Mutating a minibinder against Mediator subunit 22

The target is Mediator of RNA polymerase II transcription subunit 22 from Prostigmata, or possibly one domain of it.

Target sequence: MTTSHEATLKAYQKWLKDAIKSITDNYLEIIKLVKIDNEGLPNNSTPARAQEHYEVIVRAANMVRAQESLIKLIYQLKQFYIINDFKLINKAISNESKNFKADEIDMKLTNLRNEITAELIVLEDEYYNSMYK

Starting binder: MSEALRRLFERAFENSDELIEEAADLSDLDDEDIEVILAAVALALSAAFFAFQASGDDGDPDPDEYAAESDEALAIVRRYLD

A model of the two together, with the target as the first chain:
Amino acid sequence: MTTSHEATLKAYQKWLKDAIKSITDNYLEIIKLVKIDNEGLPNNSTPARAQEHYEVIVRAANMVRAQESLIKLIYQLKQFYIINDFKLINKAISNESKNFKADEIDMKLTNLRNEITAELIVLEDEYYNSMYK
Amino acid sequence: MSEALRRLFERAFENSDELIEEAADLSDLDDEDIEVILAAVALALSAAFFAFQASGDDGDPDPDEYAAESDEALAIVRRYLD
């Protein structure tokens, strides 16, 4: 039982690292492609620009899949700990102070999320009007 | 920006919100694992934010304002993967 738990936790750790690496690699490629676009070259609908747009789509899809893999991992970890370790569930309730550094990151993410949501609403209205006219 | 890319980033935003909520609720992970998950979420949201701003004509904010936050998250991830 303990050796099986160790192997399972190691598999979860590898799963986590693979997902994090996928998100990070795709982030770096998206940023490179976006910065090239943002520098304002009049190189618009050329084959090079079409290929850049396709690559951003592929990288975004890979990033979304990695996020979905992480969500699945978190659900499996919750089931693993609930079933196998009652003490860790009680400790999790008392560990708010250990998440202080994560709280700083979460505040920055919440602010960014709110800004993107507001802009998405405006862009969605403009995009749908352009698409259906 | 194409509809396909917009929908992918909307899914990334929704997944990021779920990851933040579920990771914060599950503290049985090491603090390092939680921190790296949140840092990866920051990277995903930053990519979406840059892509929307770069595709918009209506007043481009300075990408360098968001680069510092992304650099911190990237440093966390690189340390974890190393």
């Amino acid at each position: 039982m303990t050796t099986s738990h160790e192997a399972t936790l190691k598999a979860y750790q590898k799963w986590l690292k693979d997902a994090i690496k996928s998100i990070t690699d795709n982030y770096l490629e998206i940023i490179k492609l976006v910065k090239i676009d943002n520098e304002g070259l009049p190189n618009n609908s050329t084959p090079a620009r079409a290929q850049e747009h396709y690559e951003v789509i592929v990288r975004a899809a890979n990033m979304v899949r990695a996020q979905e893999s992480l969500i699945k991992l978190i659900y499996q970890l919750k089931q693993f700990y609930i079933i196998n370790d009652f003490k860790l569930i009680n400790k999790a309730i008392s560990n708010e102070s250990k998440n202080f550094k994560a709280d700083e990151i979460d505040m920055k993410l919440t602010n960014l999320r709110n800004e993107i949501t507001a802009e998405l609403i405006v862009l969605e209205d403009e995009y749908y009007n352009s698409m259906y006219k | 920006m194409s509809e396909a890319l917009r929908r992918l980033f909307e899914r990334a935003f929704e997944n990021s919100d779920e990851l933040i909520e579920e990771a914060a609720d599950l503290s049985d992970l090491d603090d390092e694992d939680i921190e790296v998950i949140l840092a990866a979420v920051a990277l995903a949201l930053s990519a979406a934010f840059f892509a929307f701003q770069a595709s918009g004509d209506d007043g481009d904010p300075d990408p360098d304002e968001y680069a510092a936050e992304s650099d911190e998250a990237l440093a966390i991830v690189r340390r974890y993967l190393d």

Every structure and binding outcome here is computed, and none has been measured.

The starting binder serves as the template for R11Y+S27T+A54D. Its R11 lies against the target's V64 and forms a salt bridge with E68, S27 has no steady contact, and A54 grazes the target's V34. As modeled, the mutant appears to impair binding severely. It cannot be placed reliably, so the lost salt bridge is only one suspect.

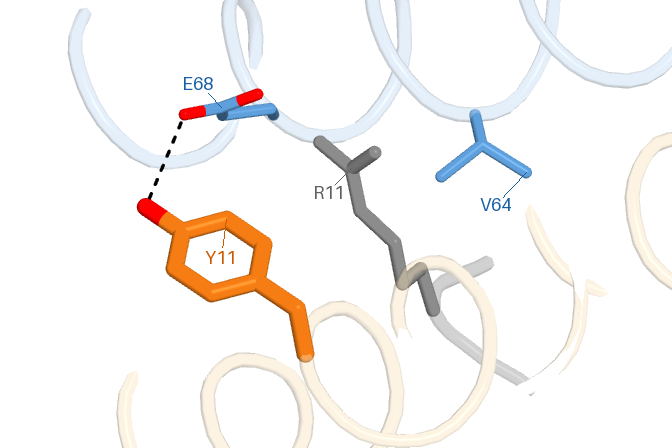
R11Y beside target V64 and E68, with the old side chain gray, the new one orange and target residues blue. Here and below, any dashes link polar atoms that lie close in one sampled model; the discussion ignores those that don't recur across predictions.

In R6T+A47L+E72D, the binder's R6 brushes target Y127, A47 sits against target Y27, I30 and M63, and E72 has no regular partner. These mutations are predicted to hinder binding greatly. T6 meets Y127 and L47 keeps the alanine's neighbors, but the binder's F9 loses target A60 and its L43 loses T24. Leucine may be wedging the helices apart, though it is not tested alone.

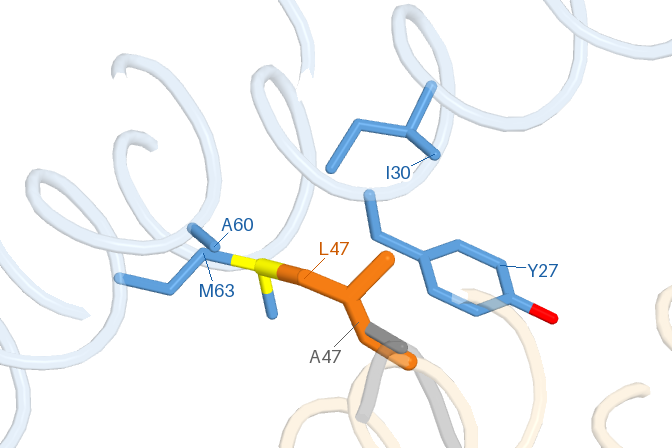
A47L with target Y27, I30, A60 and M63, the old binder laid onto the new pose.

E18R replaces a first-helix glutamate that rests on the target's I71 and hydrogen-bonds to Y75. Its predicted binding is stronger than the template's, and it becomes the new template. Arginine keeps I71 but loses the hydrogen bond, so the contacts do not explain the gain. A positive charge might simply suit this very acidic binder.

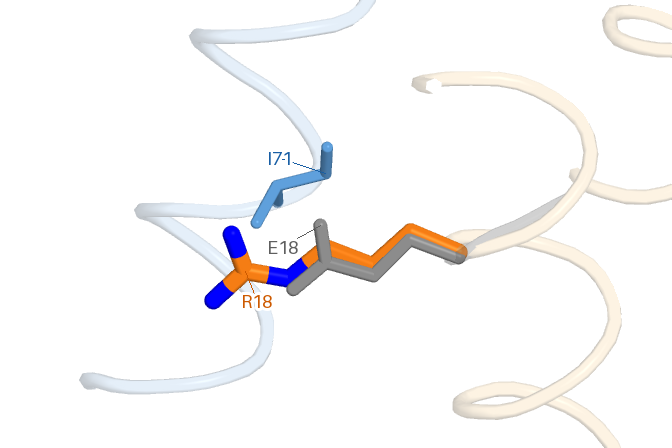
E18R with target I71, the old binder laid onto the new pose.

Next is A12S+A48L+Y80H. Binder A12 lightly contacts target V64 and Q67, A48 has no steady partner, and Y80 lies on target K17 while hydrogen-bonding to Q13. The prediction is a much worse binder. S12 gains a hydrogen bond to Q67 and L48 reaches target A60, but H80 loses its contacts and binder L43 leaves target T24. The additions may crowd an already close fit.

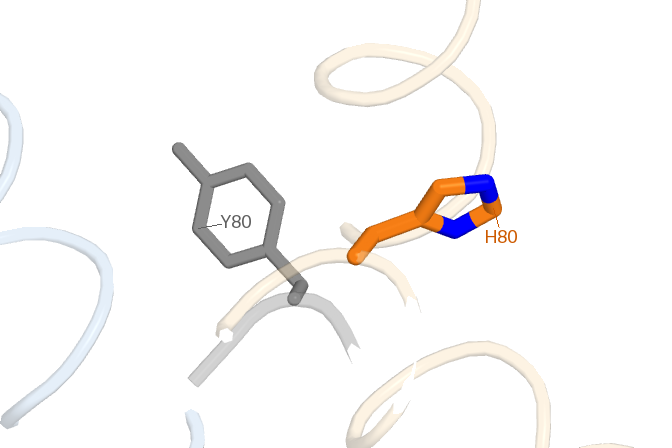
Y80H, with the old binder laid onto the new pose and no target residue near enough to draw.

R18H+L38A changes the binder's arginine on target I71 and a second-helix leucine against target L112 and R113. In the model this sharply impairs binding. No dependable arrangement emerges, and the effects of shortening the two side chains cannot be separated.

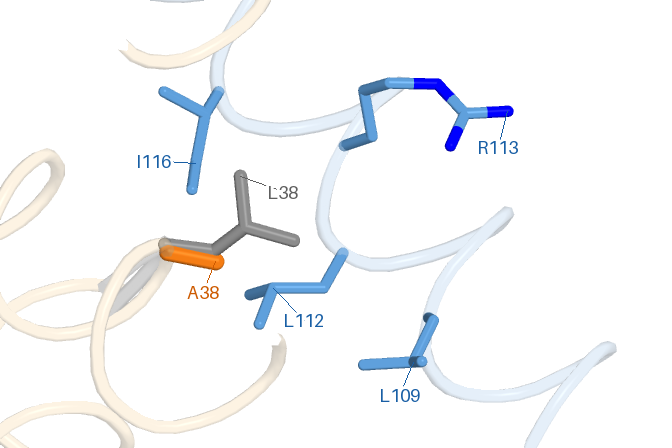
L38A with target L109, L112, R113 and I116, the mutant laid onto the earlier pose.

L38S+L74N alters that same leucine along with L74, which reaches from the binder's third helix to target L28. The pair is expected to hinder binding badly, and the complex is too uncertain to read. Asparagine is plausibly a poor partner for L28, but either mutation could be responsible.

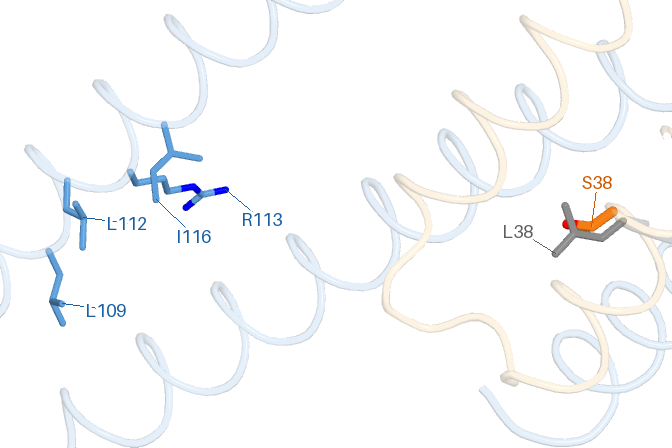
L38S with target L109, L112, R113 and I116.

In F13M+A54I+L74A, binder F13 lies among target L120, L123, E124 and Y127, A54 skims V34, and L74 covers L28. Computed binding is far weaker than the template's, again without a trustworthy placement. Trimming two large hydrophobic residues may cost packing at the interface or within the binder.

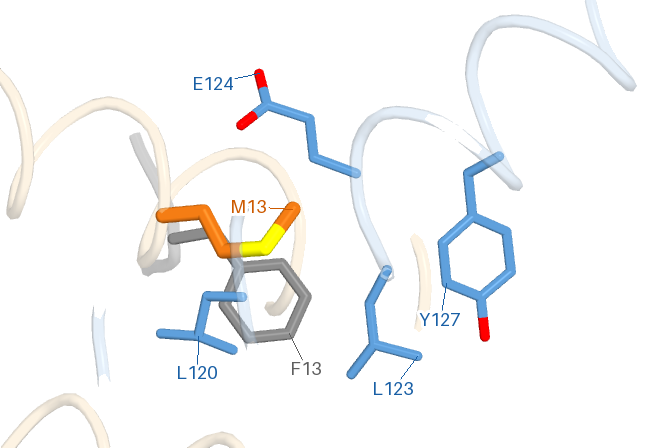
F13M with target L120, L123, E124 and Y127.

S16A+D25Q+L38E involves the binder's S16, hydrogen-bonded to target Q67, its D25, just within reach of target K78, and its L38, against L112 and R113. This is predicted to be a much poorer binder, with no settled position. Alanine cannot make the serine's hydrogen bond and glutamine lacks a charge to attract K78, but neither loss is isolated.

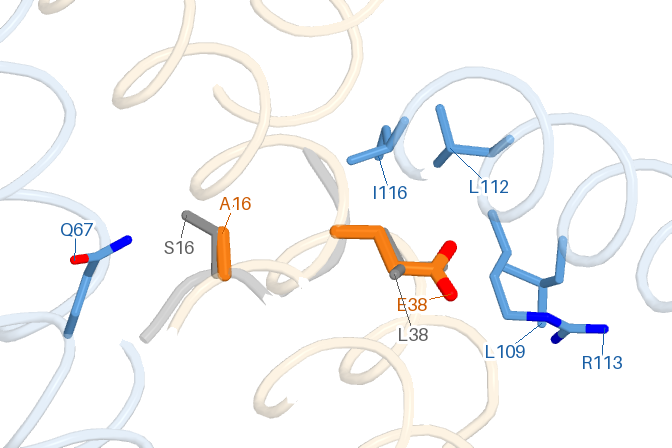
L38E and S16A with target Q67, L109, L112, R113 and I116, the mutant laid onto the earlier pose.

A47W+L74Y puts aromatic rings where binder A47 meets target Y27, I30 and M63 and binder L74 meets L28. Modeling suggests that it impairs binding. W47 trades Y27 for A60, Y74 adds T24, and the binder shifts, losing contacts with target L120 and Y127. The extra bulk probably forces a less favorable seating.

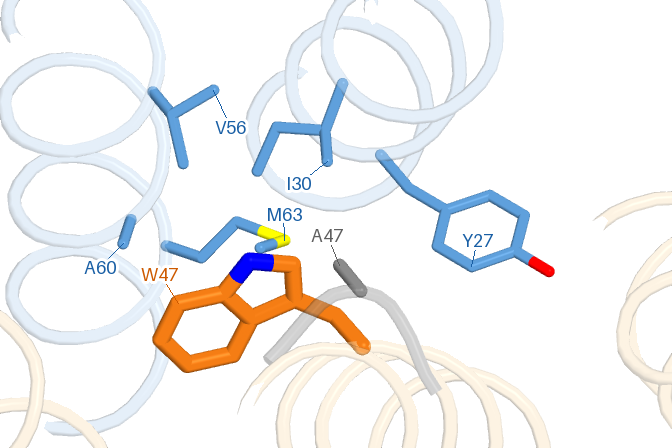
A47W with target Y27, I30, V56, A60 and M63.

R11G removes the binder side chain that covers target V64 and pairs with E68. On its own, this is predicted to hinder binding. Glycine only grazes the target's V64 and Q67, and the salt bridge is gone. Arginine likely contributes through both its aliphatic stem and its charge, and glycine may also loosen the helix.

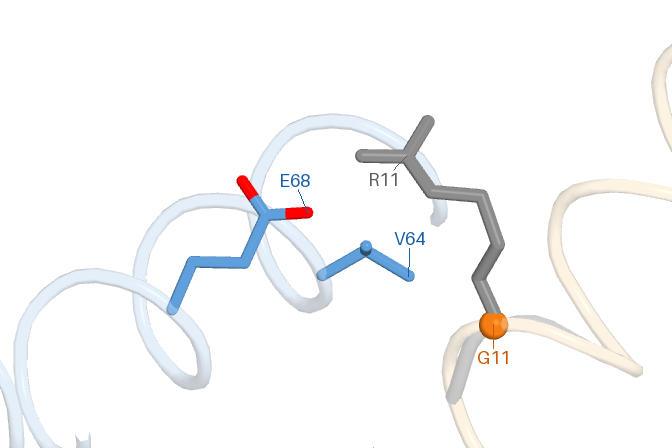
R11G with target V64 and E68.

L43E replaces the binder leucine resting on the target's T24 and Y27. Its modeled binding is far weaker than the template's. Glutamate holds no steady contact, and the binder moves. This patch appears to need a nonpolar partner, since burying a carboxylate there would strip its water with no countercharge in return.

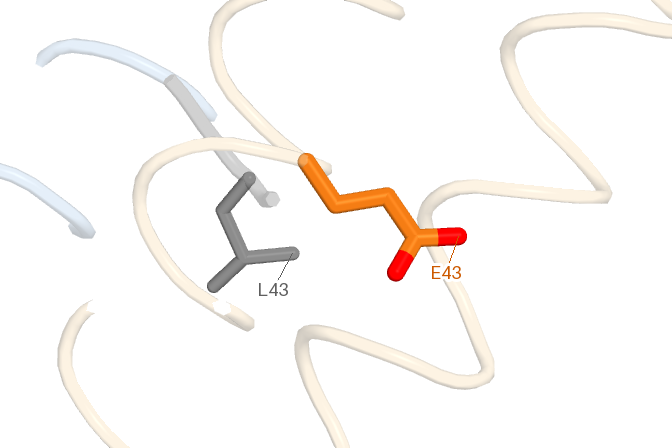
L43E, with the old binder laid onto the new pose and no target residue near enough to draw.

In L19K+I34G+A54R, binder L19 nestles against target Q67, L70 and I71, I34 touches L109, and A54 sits at the edge of V34. The calculation points to a far worse binder that cannot be positioned with confidence. A charge facing L70 and I71 and a glycine within a helix are both plausible liabilities.

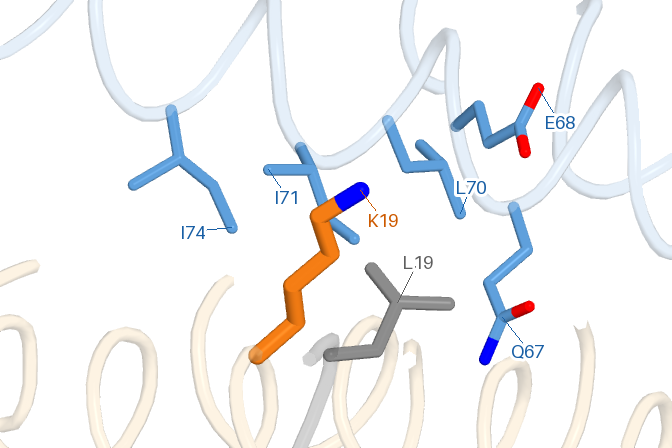
L19K with target Q67, E68, L70, I71 and I74.

L19I+D28Q+L38E changes the binder's L19, against target Q67, L70 and I71, its loop residue D28, on Y81, and its L38, on L112 and R113. The modeled mutant appears to enhance binding and becomes the template. I19 and Q28 keep their predecessors' partners, while E38 has none, so leucine at 38 is dispensable here.

The binder also shifts, giving up contacts with target L120 and Y127, while its L5 gains H53, F9 gains M63, and R18 hydrogen-bonds to Y75. The benefit may come from this reseating, but no single mutation can take the credit.

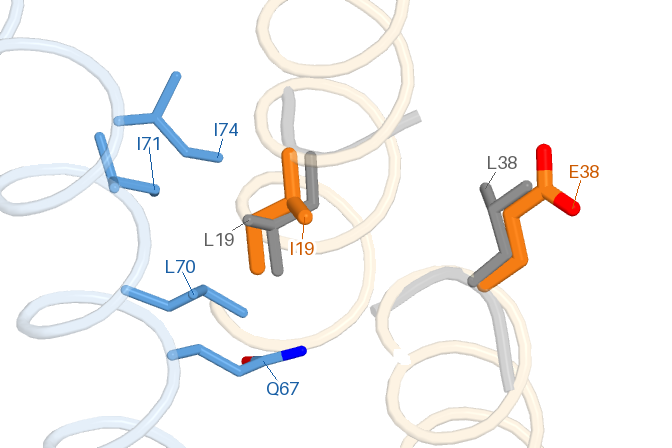
L19I and L38E with target Q67, L70, I71 and I74, the old binder laid onto the new pose.

Y80F removes the hydroxyl from the binder tyrosine lying on target K17. It is predicted to be roughly binding-neutral, and the template keeps tyrosine. F80 touches target L16 and I20 as well as K17, while binder L5 loses H53. The ring seems sufficient without its hydroxyl.

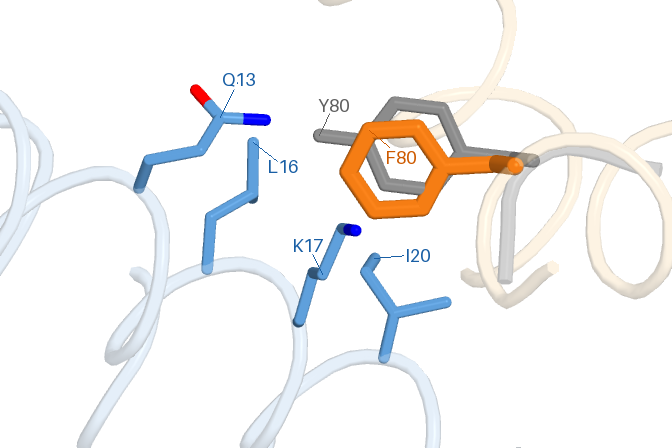
Y80F with target Q13, L16, K17 and I20.

In D33Q+F50K, the binder's D33 contacts target L16 and its F50 contacts I31. Predicted binding is stronger than the template's, so both mutations are carried forward. Each new residue keeps the same partner, and binder S70 loses a hydrogen bond to target Y27, so the contacts offer little explanation. Glutamine may sit more comfortably beside leucine than aspartate does, while lysine's stem can still cover I31. Both also reduce the binder's net negative charge.

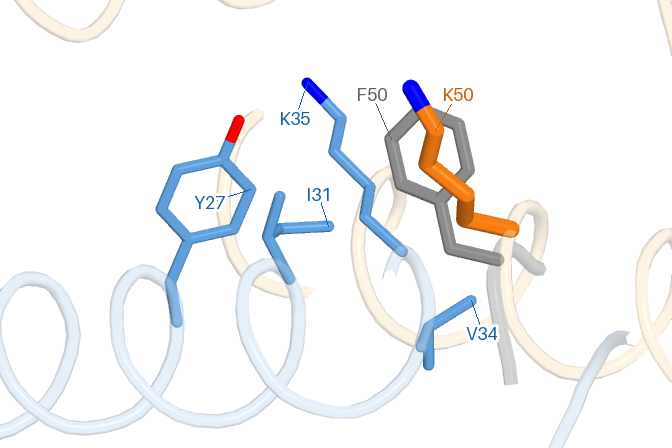
F50K with target Y27, I31, V34 and K35.

L43M+A44M alters neighboring binder residues, L43 on target T24 and Y27 and A44 on M63. The model indicates a worse binder. Both methionines retain those partners, but binder A40 loses target I20 and A47 loses I30. The longer side chains may lift the second helix away.

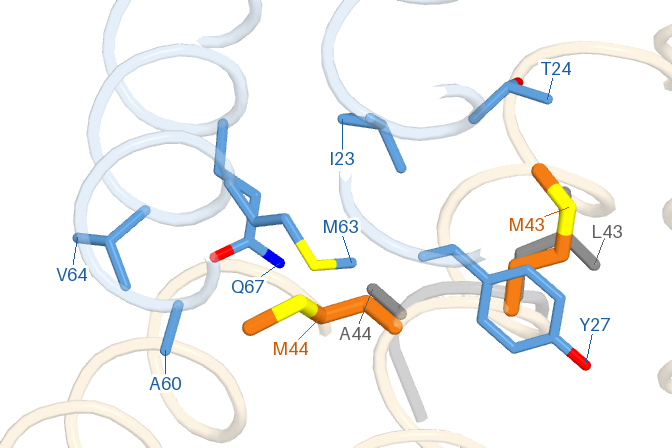
A44M and L43M with target I23, T24, Y27, A60, M63, V64 and Q67.

I19M replaces the binder isoleucine fitted against target Q67, L70 and I71. As modeled, it impairs binding. Methionine keeps Q67 and I71 but loses L70, and a new hydrogen bond from binder N15 to target E68 does not compensate. A branched side chain probably fills this spot better than a flexible, linear one.

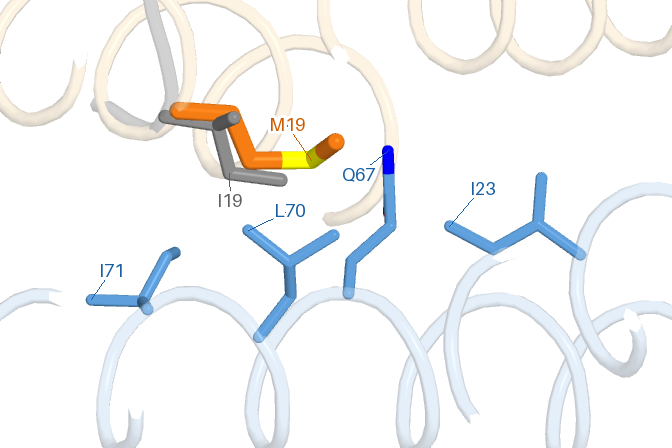
I19M with target I23, Q67, L70 and I71, the old binder laid onto the new pose.

In L43F+A51R, binder L43 rests on target T24 and Y27, and A51 just reaches target L41. The pair is predicted to hinder binding severely. Neither new residue finds a steady contact, the binder shifts, and its A47 loses target I30 and M63. Either larger side chain could be displacing the helix.

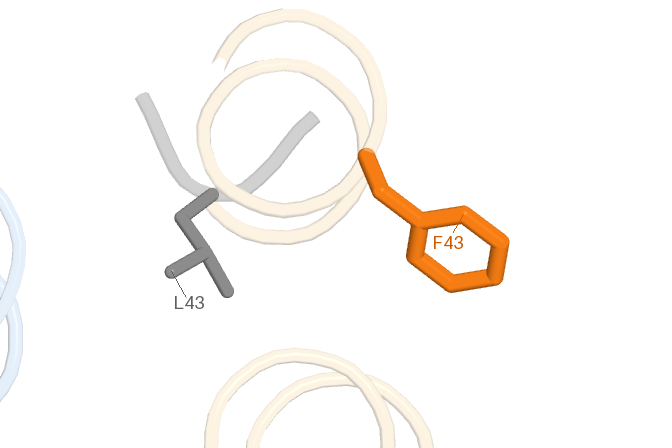
L43F, with the old binder laid onto the new pose and no target residue near enough to draw.

The best design overall is E18R+L19I+D28Q+D33Q+L38E+F50K, predicted to bind far better than the start, with a confidently modeled interface.

Final binder: MSEALRRLFERAFENSDRIIEEAADLSQLDDEQIEVIEAAVALALSAAFKAFQASGDDGDPDPDEYAAESDEALAIVRRYLD

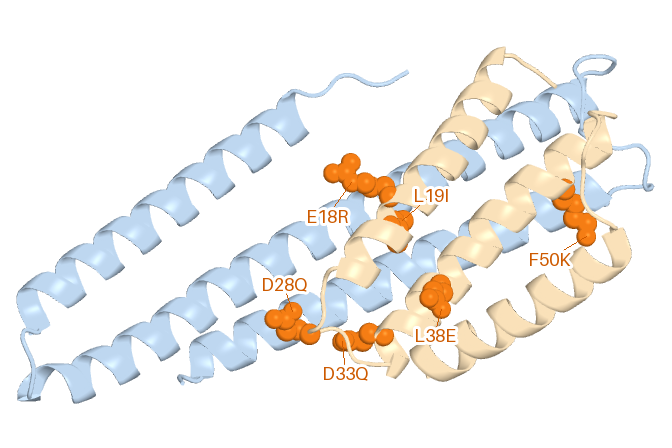
The final complex, with the target pale blue, the binder pale orange and side chains that differ from the start as orange spheres.

The predictions favor a close, largely nonpolar fit against two target helices. On the binder's first helix, L5, L8 and F9 cover the target surface around I57 and A60, and position 19 suits a branched aliphatic residue against L70 and I71. Polar contacts flank these: binder R11 pairs with target E68, S16 bonds to Q67, R18 to Y75, and E22 and D25 pair with K78. Single mutations support arginine at both 11 and 18.

On the second helix, the models favor leucine at 43 against target T24 and Y27, with small alanines at 44 and 47 facing M63, although those alanines were changed only in combinations. Long polar side chains suit 33 and 50, beside target L16 and I31. The third helix contributes L74 against target L28, V77 against I20 and T24, and either tyrosine or phenylalanine at 80 against K17.

The clearest things to avoid, by these predictions, are a negative charge at binder position 43, glycine at 11 and methionine at 19. Added bulk along the second helix's contact face also looks risky, even where it creates new contacts.